# Mutating a minibinder against MaoC

The target is the MaoC family protein MaoC from Pseudomonadota.

Target sequence: MHSFRQRAARGLQSGDSFSLSRCFTPQDIQRFAEISRDYNPVHFHPPFAEARGFREPVAHGLLTASLVTEIGGQIGWLASAMRFQFRRPVYARDTVTCRWLITEVDARGRATAVITLSNEDGVIVLEGETRGVLPGEQERQLLSQMLAEGDPGNPLAR

Starting binder sequence: SNLSPAEKDELELDAIFAMVDEFERQAAERGLTEDEAFAGQAKLVKWMVENKDKMKRMAESPKKDEYVVEVVEEIFAQMEREAQ

This is the structural model for those sequences.
């Protein structure tokens, strides 16, 4: 089985799919607020979240959507557009699975992918689409060289 | 159909990834090489893109799982015919 980075170095095409799961902790939510500066009380204050109809504070939508960028980063996807529809809340300690399927690739290496994030019950919490550019021949050669050197600077490959 | 546009979108995405999962399951059963499985997945995606209306109807059908199996089986049958 090849890693995402190895598959990108070999070349990506329509039909390639990727899957990745992550459990988001209260610490992840706090750190995301610090970087994003998004301190909406819906993420931190139980009475405010309950007034919005949630059972408890919710994780930031863009924090959970960052799984899309984790996959994109591993395959060298240069995104030109991302579109997300946030369908259902994600709470601290929920495990979320991102599914990514490349549906179209043109002759210039421009590509479209469909995306879902699902909770542990298999229910969609986010649906999305991204357009971007796949690594070209030169970028694939560089990826191969990086992999031969142990992919330094990529802790996820370890 | 009485489904909202959002509900139809969810069903279609569920069906797309059910097709991917079923393809992977049957490819593993057949012992396909990585290259063979990849070529078959590309054929499956081409079928889905070319048959969007059928995908939408299939996604809303109570027989969705049966249709998913049938389409994937036809993809493998096509691959076998092309290999002869």
């Amino acid at each position: 089985m090849h890693s995402f980075r190895q598959r990108a170095a070999r070349g990506l095409q329509s039909g390639d799919s990727f899957s990745l799961s992550r459990c988001f902790t209260p610490q992840d939510i706090q750190r995301f607020a610090e970087i994003s500066r998004d301190y909406n009380p819906v993420h931190f204050h139980p009475p405010f979240a309950e007034a919005r109809g949630f059972r408890e504070p919710v994780a930031h939508g863009l924090l959970t959507a960052s799984l899309v960028t984790e996959i994109g980063g591993q395959i060298g996807w240069l995104a030109s557009a991302m579109r997300f529809q946030f369908r259902r809340p994600v709470y601290a300690r929920d495990t979320v699975t991102c599914r990514w399927l490349i549906t179209e690739v043109d002759a210039r290496g421009r590509a479209t992918a469909v995306i879902t994030l699902s909770n542990e019950d298999g229910v969609i919490v986010l649906e999305g689409e991204t357009r971007g550019v796949l690594p070209g021949e030169q970028e694939r050669q560089l990826l191969s060289q990086m992999l031969a050197e142990g992919d330094p600077g990529n802790p996820l490959a370890r | 159909s009485n489904l909202s546009p959002a509900e139809k979108d969810e069903l279609e995405l569920d069906a797309i990834f059910a097709m991917v999962d079923e393809f992977e399951r049957q490819a593993a059963e057949r012992g396909l090489t990585e290259d063979e499985a990849f070529a078959g997945q590309a054929k499956l995606v081409k079928w889905m893109v070319e048959n969007k209306d059928k995908m939408k109807r299939m996604a809303e059908s109570p027989k969705k799982d049966e249709y998913v199996v049938e389409v994937v089986e036809e993809i493998f049958a096509q691959m076998e015919r092309e290999a002869q």

All structures and changes in binding described here come from computation, not measurement.

## The nonpolar face and its margins

The first step is Phe17Tyr, in helix 1 of the binder, where the phenylalanine lies against the target's Arg99, Trp100, Leu101, Val114 and Thr116. The modelled interface deteriorates sharply, and the binder cannot be placed reliably. Tyrosine adds only a hydroxyl, so this patch of strands probably lacks the room or a hydrogen-bonding partner for it.

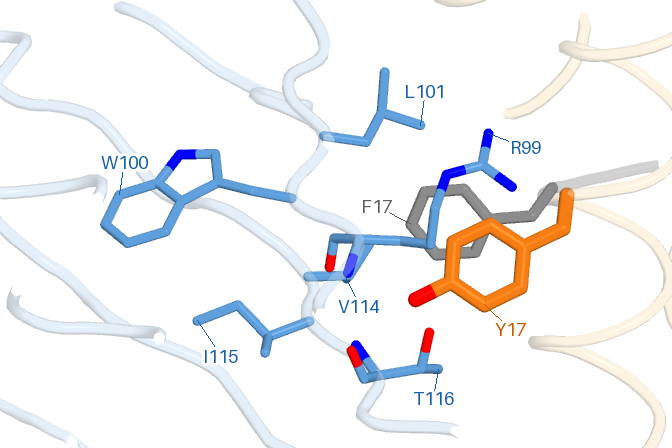
Phe17Tyr laid onto the earlier pose, with the old side chain gray, the new one orange, and target residues including Arg99, Trp100 and Leu101 blue. Each close-up shows one of several predicted models, with close polar atoms joined by dashes; some don't hold up in repeat predictions, and the text doesn't count them.

Ala42Ile, in helix 2, enlarges a residue that just grazes the target's Gln13, Ser14 and Gly15. Relative to the start, the modelled interface deteriorates. No dependable complex emerges, perhaps because a branched side chain crowds the target's backbone.

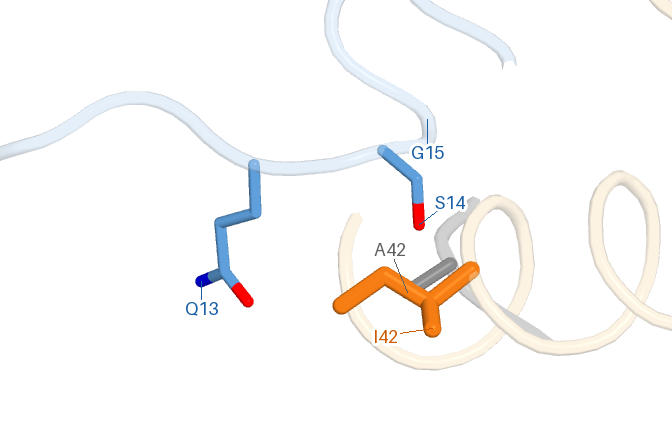
Ala42Ile beside target residues Gln13, Ser14 and Gly15.

Ala6Ser+Ile16Ser alters two light contacts on helix 1: Ala6 with the target's Arg87 and Glu127, and Ile16 with its Leu101. The modelled interface deteriorates, leaving the binder's position uncertain. Serine may destabilize the helix, though neither mutation can be singled out.

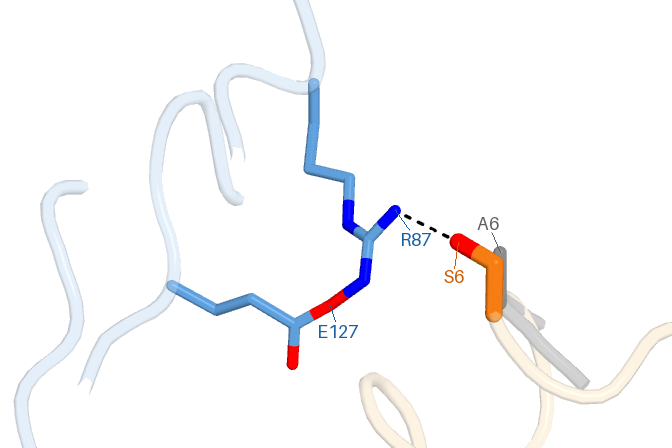
Ala6Ser near target residues Arg87 and Glu127.

## Around the target's Glu127 and Gly15

Asp9Arg reverses a charge on helix 1, where the aspartate sits close to the target's similarly negative Glu127. The modelled interface improves greatly, and this becomes the best design so far. Arg9 forms a salt bridge with Glu127, and turning repulsion into attraction apparently outweighs having the target's positive Arg83 nearby. On helix 2, Phe38 trades packing against the target's Gln13 and Asp16 for a backbone hydrogen bond to Gln13.

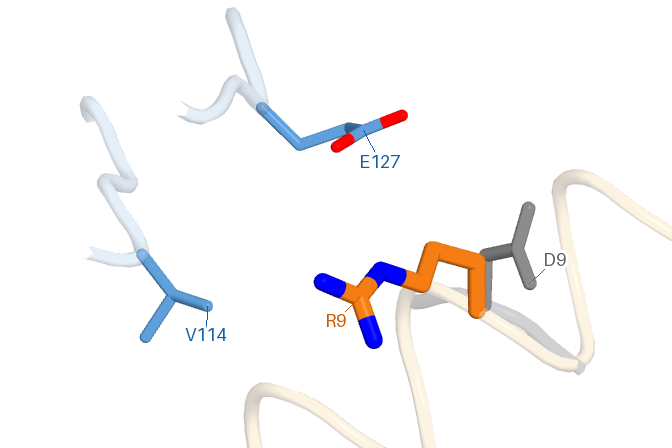
Asp9Arg with target residues Val114 and Glu127.

From that design, Arg9Asn+Val45Trp replaces both the bridging arginine and a helix 2 valine resting on the target's Gly15, Leu101 and Thr103. The result is a large deterioration of the modelled interface. Asn9 makes only a hydrogen bond to the target's Glu127, while Trp45 keeps the valine's partners and adds Ser14. The binder's Val20 and Gln41 lose their packing. The missing charge, a bulky ring shifting the helices, or both could be responsible.

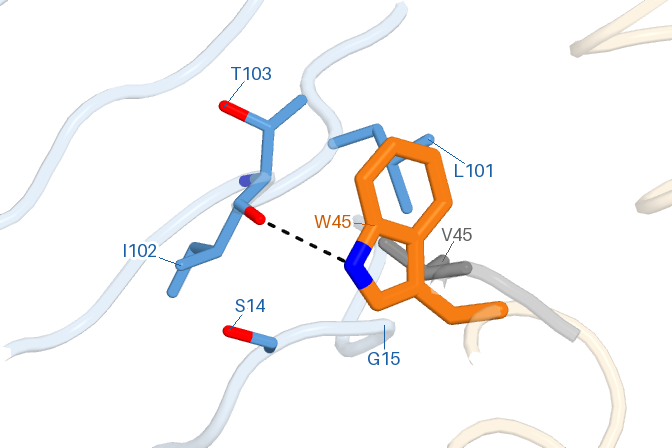
Val45Trp among target residues Ser14, Gly15, Leu101 and Thr103.

## The middle of helix 1 and position 42

With Arg9 retained, Leu13Phe+Ala42Leu changes a leucine seated on the target's Val114, Thr116 and Glu127, along with the alanine beside its Gly15. The modelled interface deteriorates severely, with no trustworthy arrangement of the chains. Both replacements are larger, so crowding at either site is plausible.

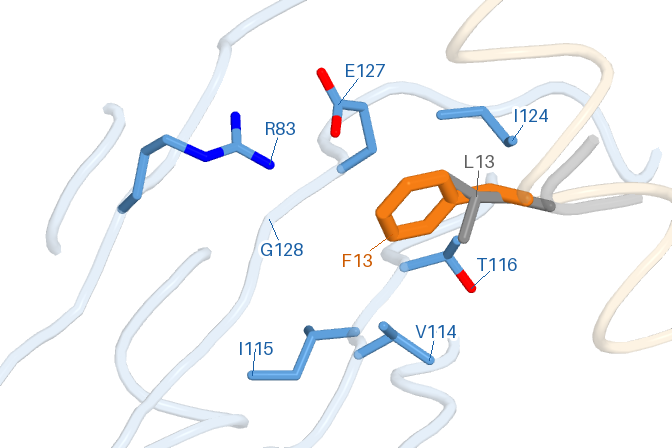
Leu13Phe with target residues including Val114, Thr116 and Glu127.

Phe17Tyr+Asp21Glu modifies the ring over the target's Leu101 and lengthens an aspartate that pairs with its Arg99. Here too the modelled interface deteriorates sharply, and the new contacts cannot be read. The tyrosine did comparable harm alone, so this says little about glutamate.

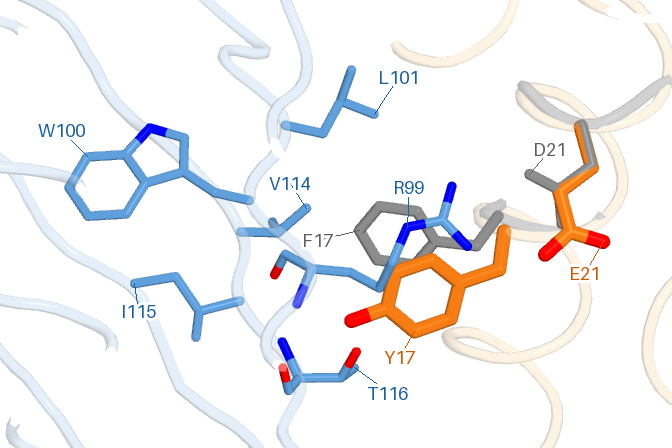
Phe17Tyr+Asp21Glu laid onto the earlier pose, near target residues Arg99, Trp100 and Leu101.

Leu13Glu puts an acid in place of the leucine covering the target's Val114, Thr116 and Glu127. The modelled interface deteriorates greatly, and the binder finds no convincing seat. The likely costs are lost nonpolar packing and repulsion from the target's Glu127.

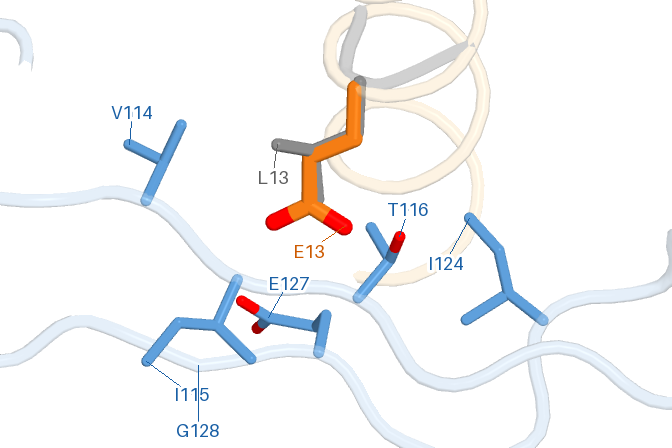
Leu13Glu superposed on the earlier pose, by target residues Val114, Thr116 and Glu127.

Asp21Trp+Ala42Tyr places rings where the binder had a salt bridge to the target's Arg99 and a glancing contact with its Gln13 to Gly15. Together they make the modelled interface deteriorate steeply. There is no reliable structure to inspect, but tryptophan cannot keep the ion pair, and tyrosine may be too large for its site.

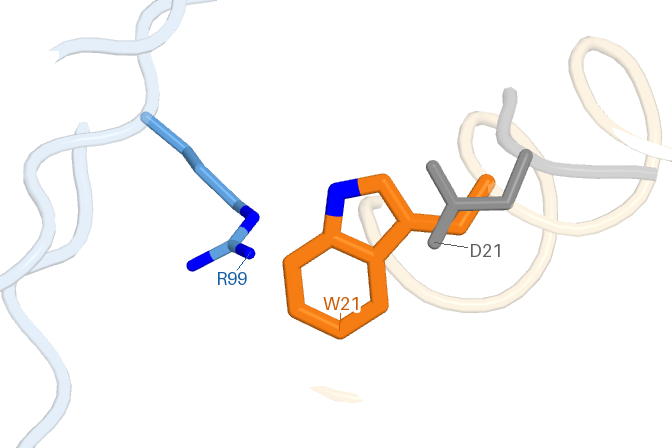
Asp21Trp opposite target residue Arg99.

## Helix 1, from the arginine loop across the strands

Glu10Lys flips the charge of a residue that forms salt bridges with the target's loop residues Arg87 and Arg88 and leans on its Ile124. The modelled interface deteriorates severely. Lys10 merely brushes the target's Arg87 and Glu127, and the binder's Arg9 loses its own salt bridge. The two target arginines seem to need an acidic partner.

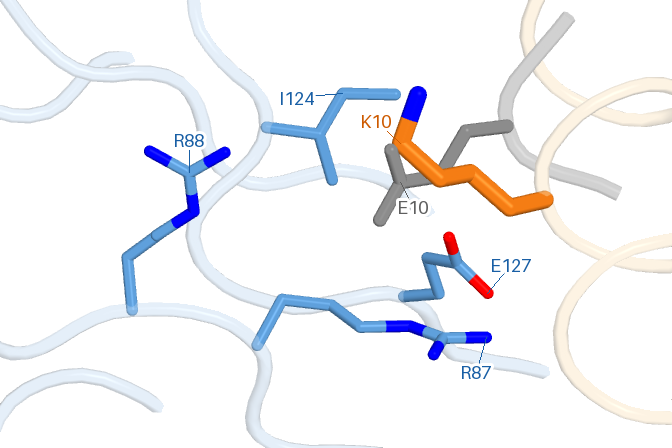
Glu10Lys with target residues Arg87, Arg88, Ile124 and Glu127.

Phe17Asp exchanges the ring lying across the target's Arg99, Trp100, Leu101, Val114 and Thr116 for a short acid. A large deterioration of the modelled interface follows, with no well-defined binding mode. Any attraction to the target's Arg99 presumably cannot repay the loss of so much nonpolar contact.

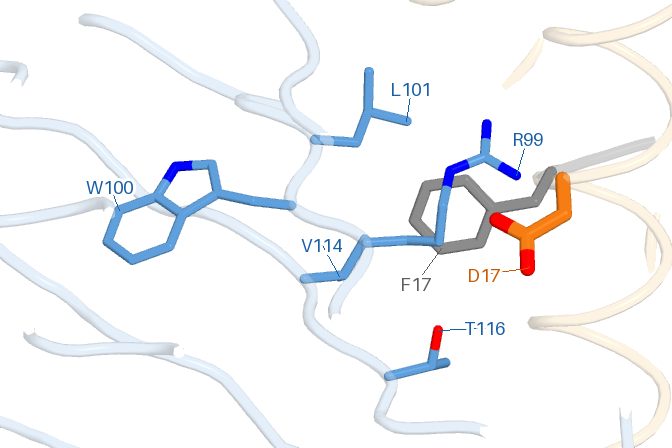
Phe17Asp laid onto the earlier pose, amid target residues Arg99, Trp100, Leu101, Val114 and Thr116.

Val20Ile+Glu24Gln extends a valine touching the target's Leu101 and neutralizes a glutamate that skims its Ser17. The modelled interface improves, and both mutations join Arg9 in the best design so far. Their partners stay the same, so the local contacts do not explain the gain, though isoleucine may fill the space better. Elsewhere, the binder's Arg9 adds a salt bridge to the target's Glu129 and its Phe38 meets the target's Arg7, while some other contacts lapse. Neither mutation can take the credit alone.

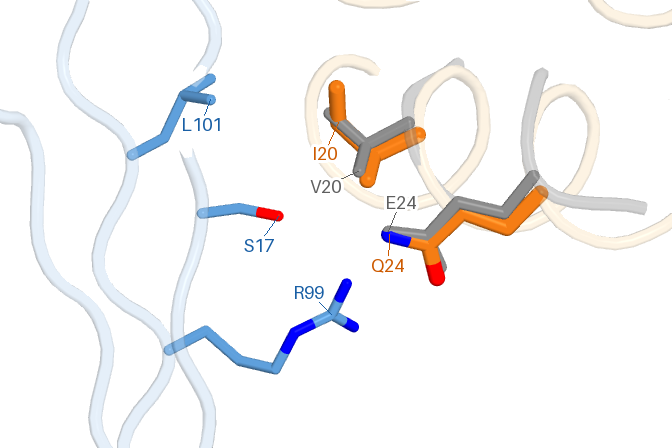
Val20Ile+Glu24Gln with target residues Ser17, Arg99 and Leu101.

On this background, Leu13Asn swaps the leucine over the target's Val114, Thr116 and Glu127 for a neutral amide. The modelled interface deteriorates. Asn13 still touches Thr116 and hydrogen-bonds to Glu127 but no longer reaches Val114, and the binder's Arg9 loses its bridge to the target's Glu129. A hydrogen bond appears a poor trade for leucine's nonpolar fit.

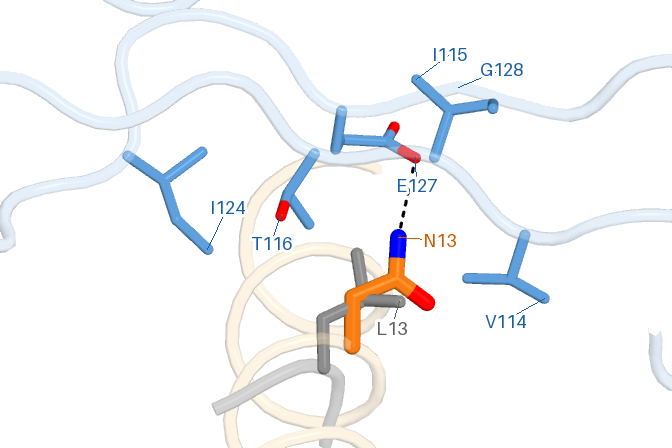
Leu13Asn beside target residues Val114, Thr116 and Glu127.

## Around the target's Leu101 and Ile124

Ile20Glu+Ala42Leu changes the isoleucine against the target's Leu101 and the alanine next to its Gln13 to Gly15. The modelled interface deteriorates greatly, and the docking becomes uncertain. A charge against leucine and added bulk at binder position 42 are both plausible causes, which this step cannot separate.

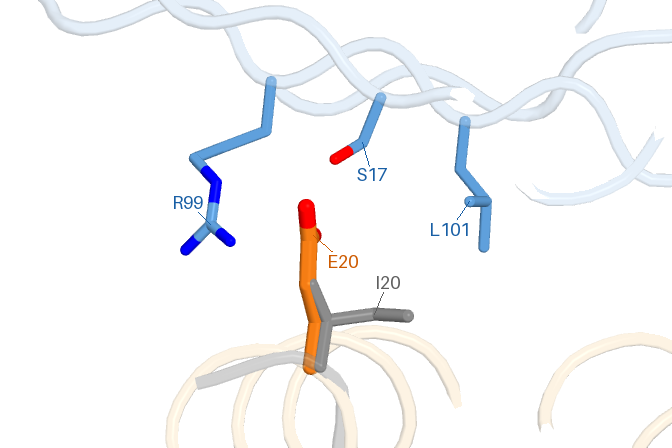
Ile20Glu superposed on the earlier pose, with target residues Ser17, Arg99 and Leu101.

Val45Tyr acts alone on the helix 2 valine nestled against the target's Gly15, Leu101 and Thr103. Again the modelled interface deteriorates sharply, and no credible complex results. Taken with the earlier tryptophan variant, this suggests that the site has little room for a large ring.

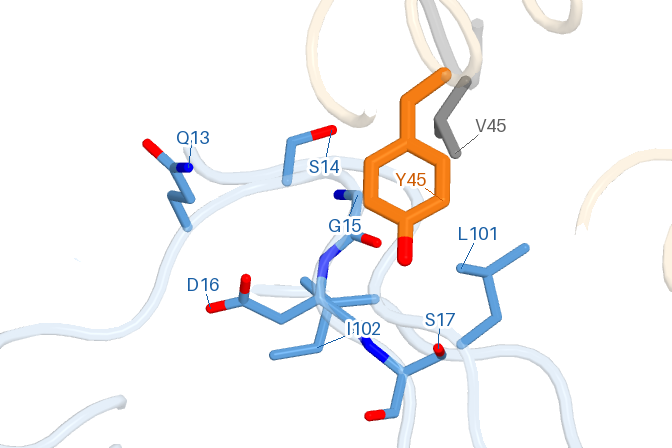
Val45Tyr laid onto the earlier pose, near target residues Ser14, Gly15 and Leu101.

Asp14His replaces a helix 1 aspartate that only just reaches the target's Ile124. The modelled interface is essentially unchanged, and the mutation is not kept. His14 sits more fully against Ile124, but this may be offset by the binder's Arg9 and Leu13 losing their respective contacts with the target's Glu129 and Val114.

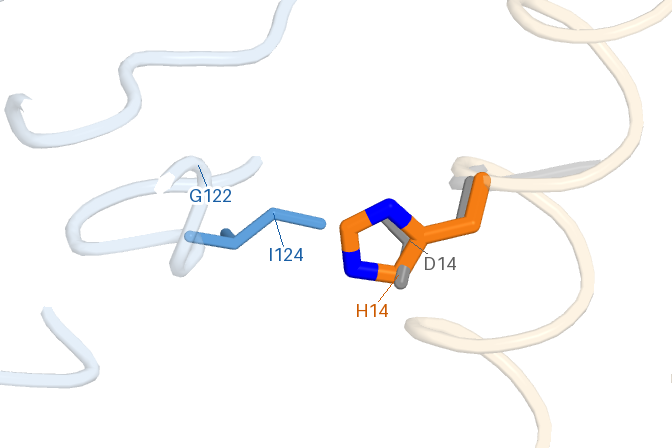
Asp14His beside target residues Gly122 and Ile124.

## The whole interface

The best design overall carries Asp9Arg+Val20Ile+Glu24Gln. Its interface is confidently predicted and ranks far above that of the start.

Final binder sequence: SNLSPAEKRELELDAIFAMIDEFQRQAAERGLTEDEAFAGQAKLVKWMVENKDKMKRMAESPKKDEYVVEVVEEIFAQMEREAQ

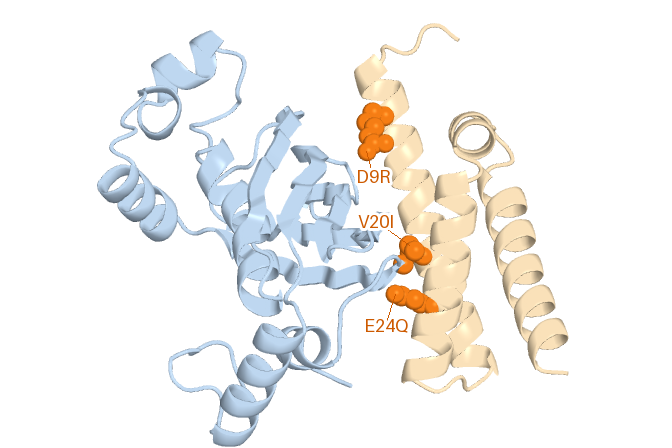
The final complex, with the target pale blue, the binder pale orange, and the side chains changed by Asp9Arg+Val20Ile+Glu24Gln as orange spheres.

The predictions favor a binder whose helix 1 lays nonpolar side chains across the target's strands: leucine at 13, phenylalanine at 17 and an aliphatic residue at 20, where isoleucine did best in company with Gln24. Complementary charges flank this strip, with arginine at 9 facing the target's Glu127 and Glu129, and glutamate at 10 facing its Arg87 and Arg88. The binder's Asp21 pairs with the target's Arg99, although it was never mutated alone.

On helix 2, the predictions favor compact residues near the target's Gly15, namely alanine at 42 and valine at 45. The binder's Glu34, Asp35, Phe38, Gln41 and Val49 also make contact, but their preferences are untested. The changes to avoid are added bulk at 42 or 45, polar groups at 13 or 17, even a single hydroxyl on the ring, and charges at 9 or 10 that match those of their target partners.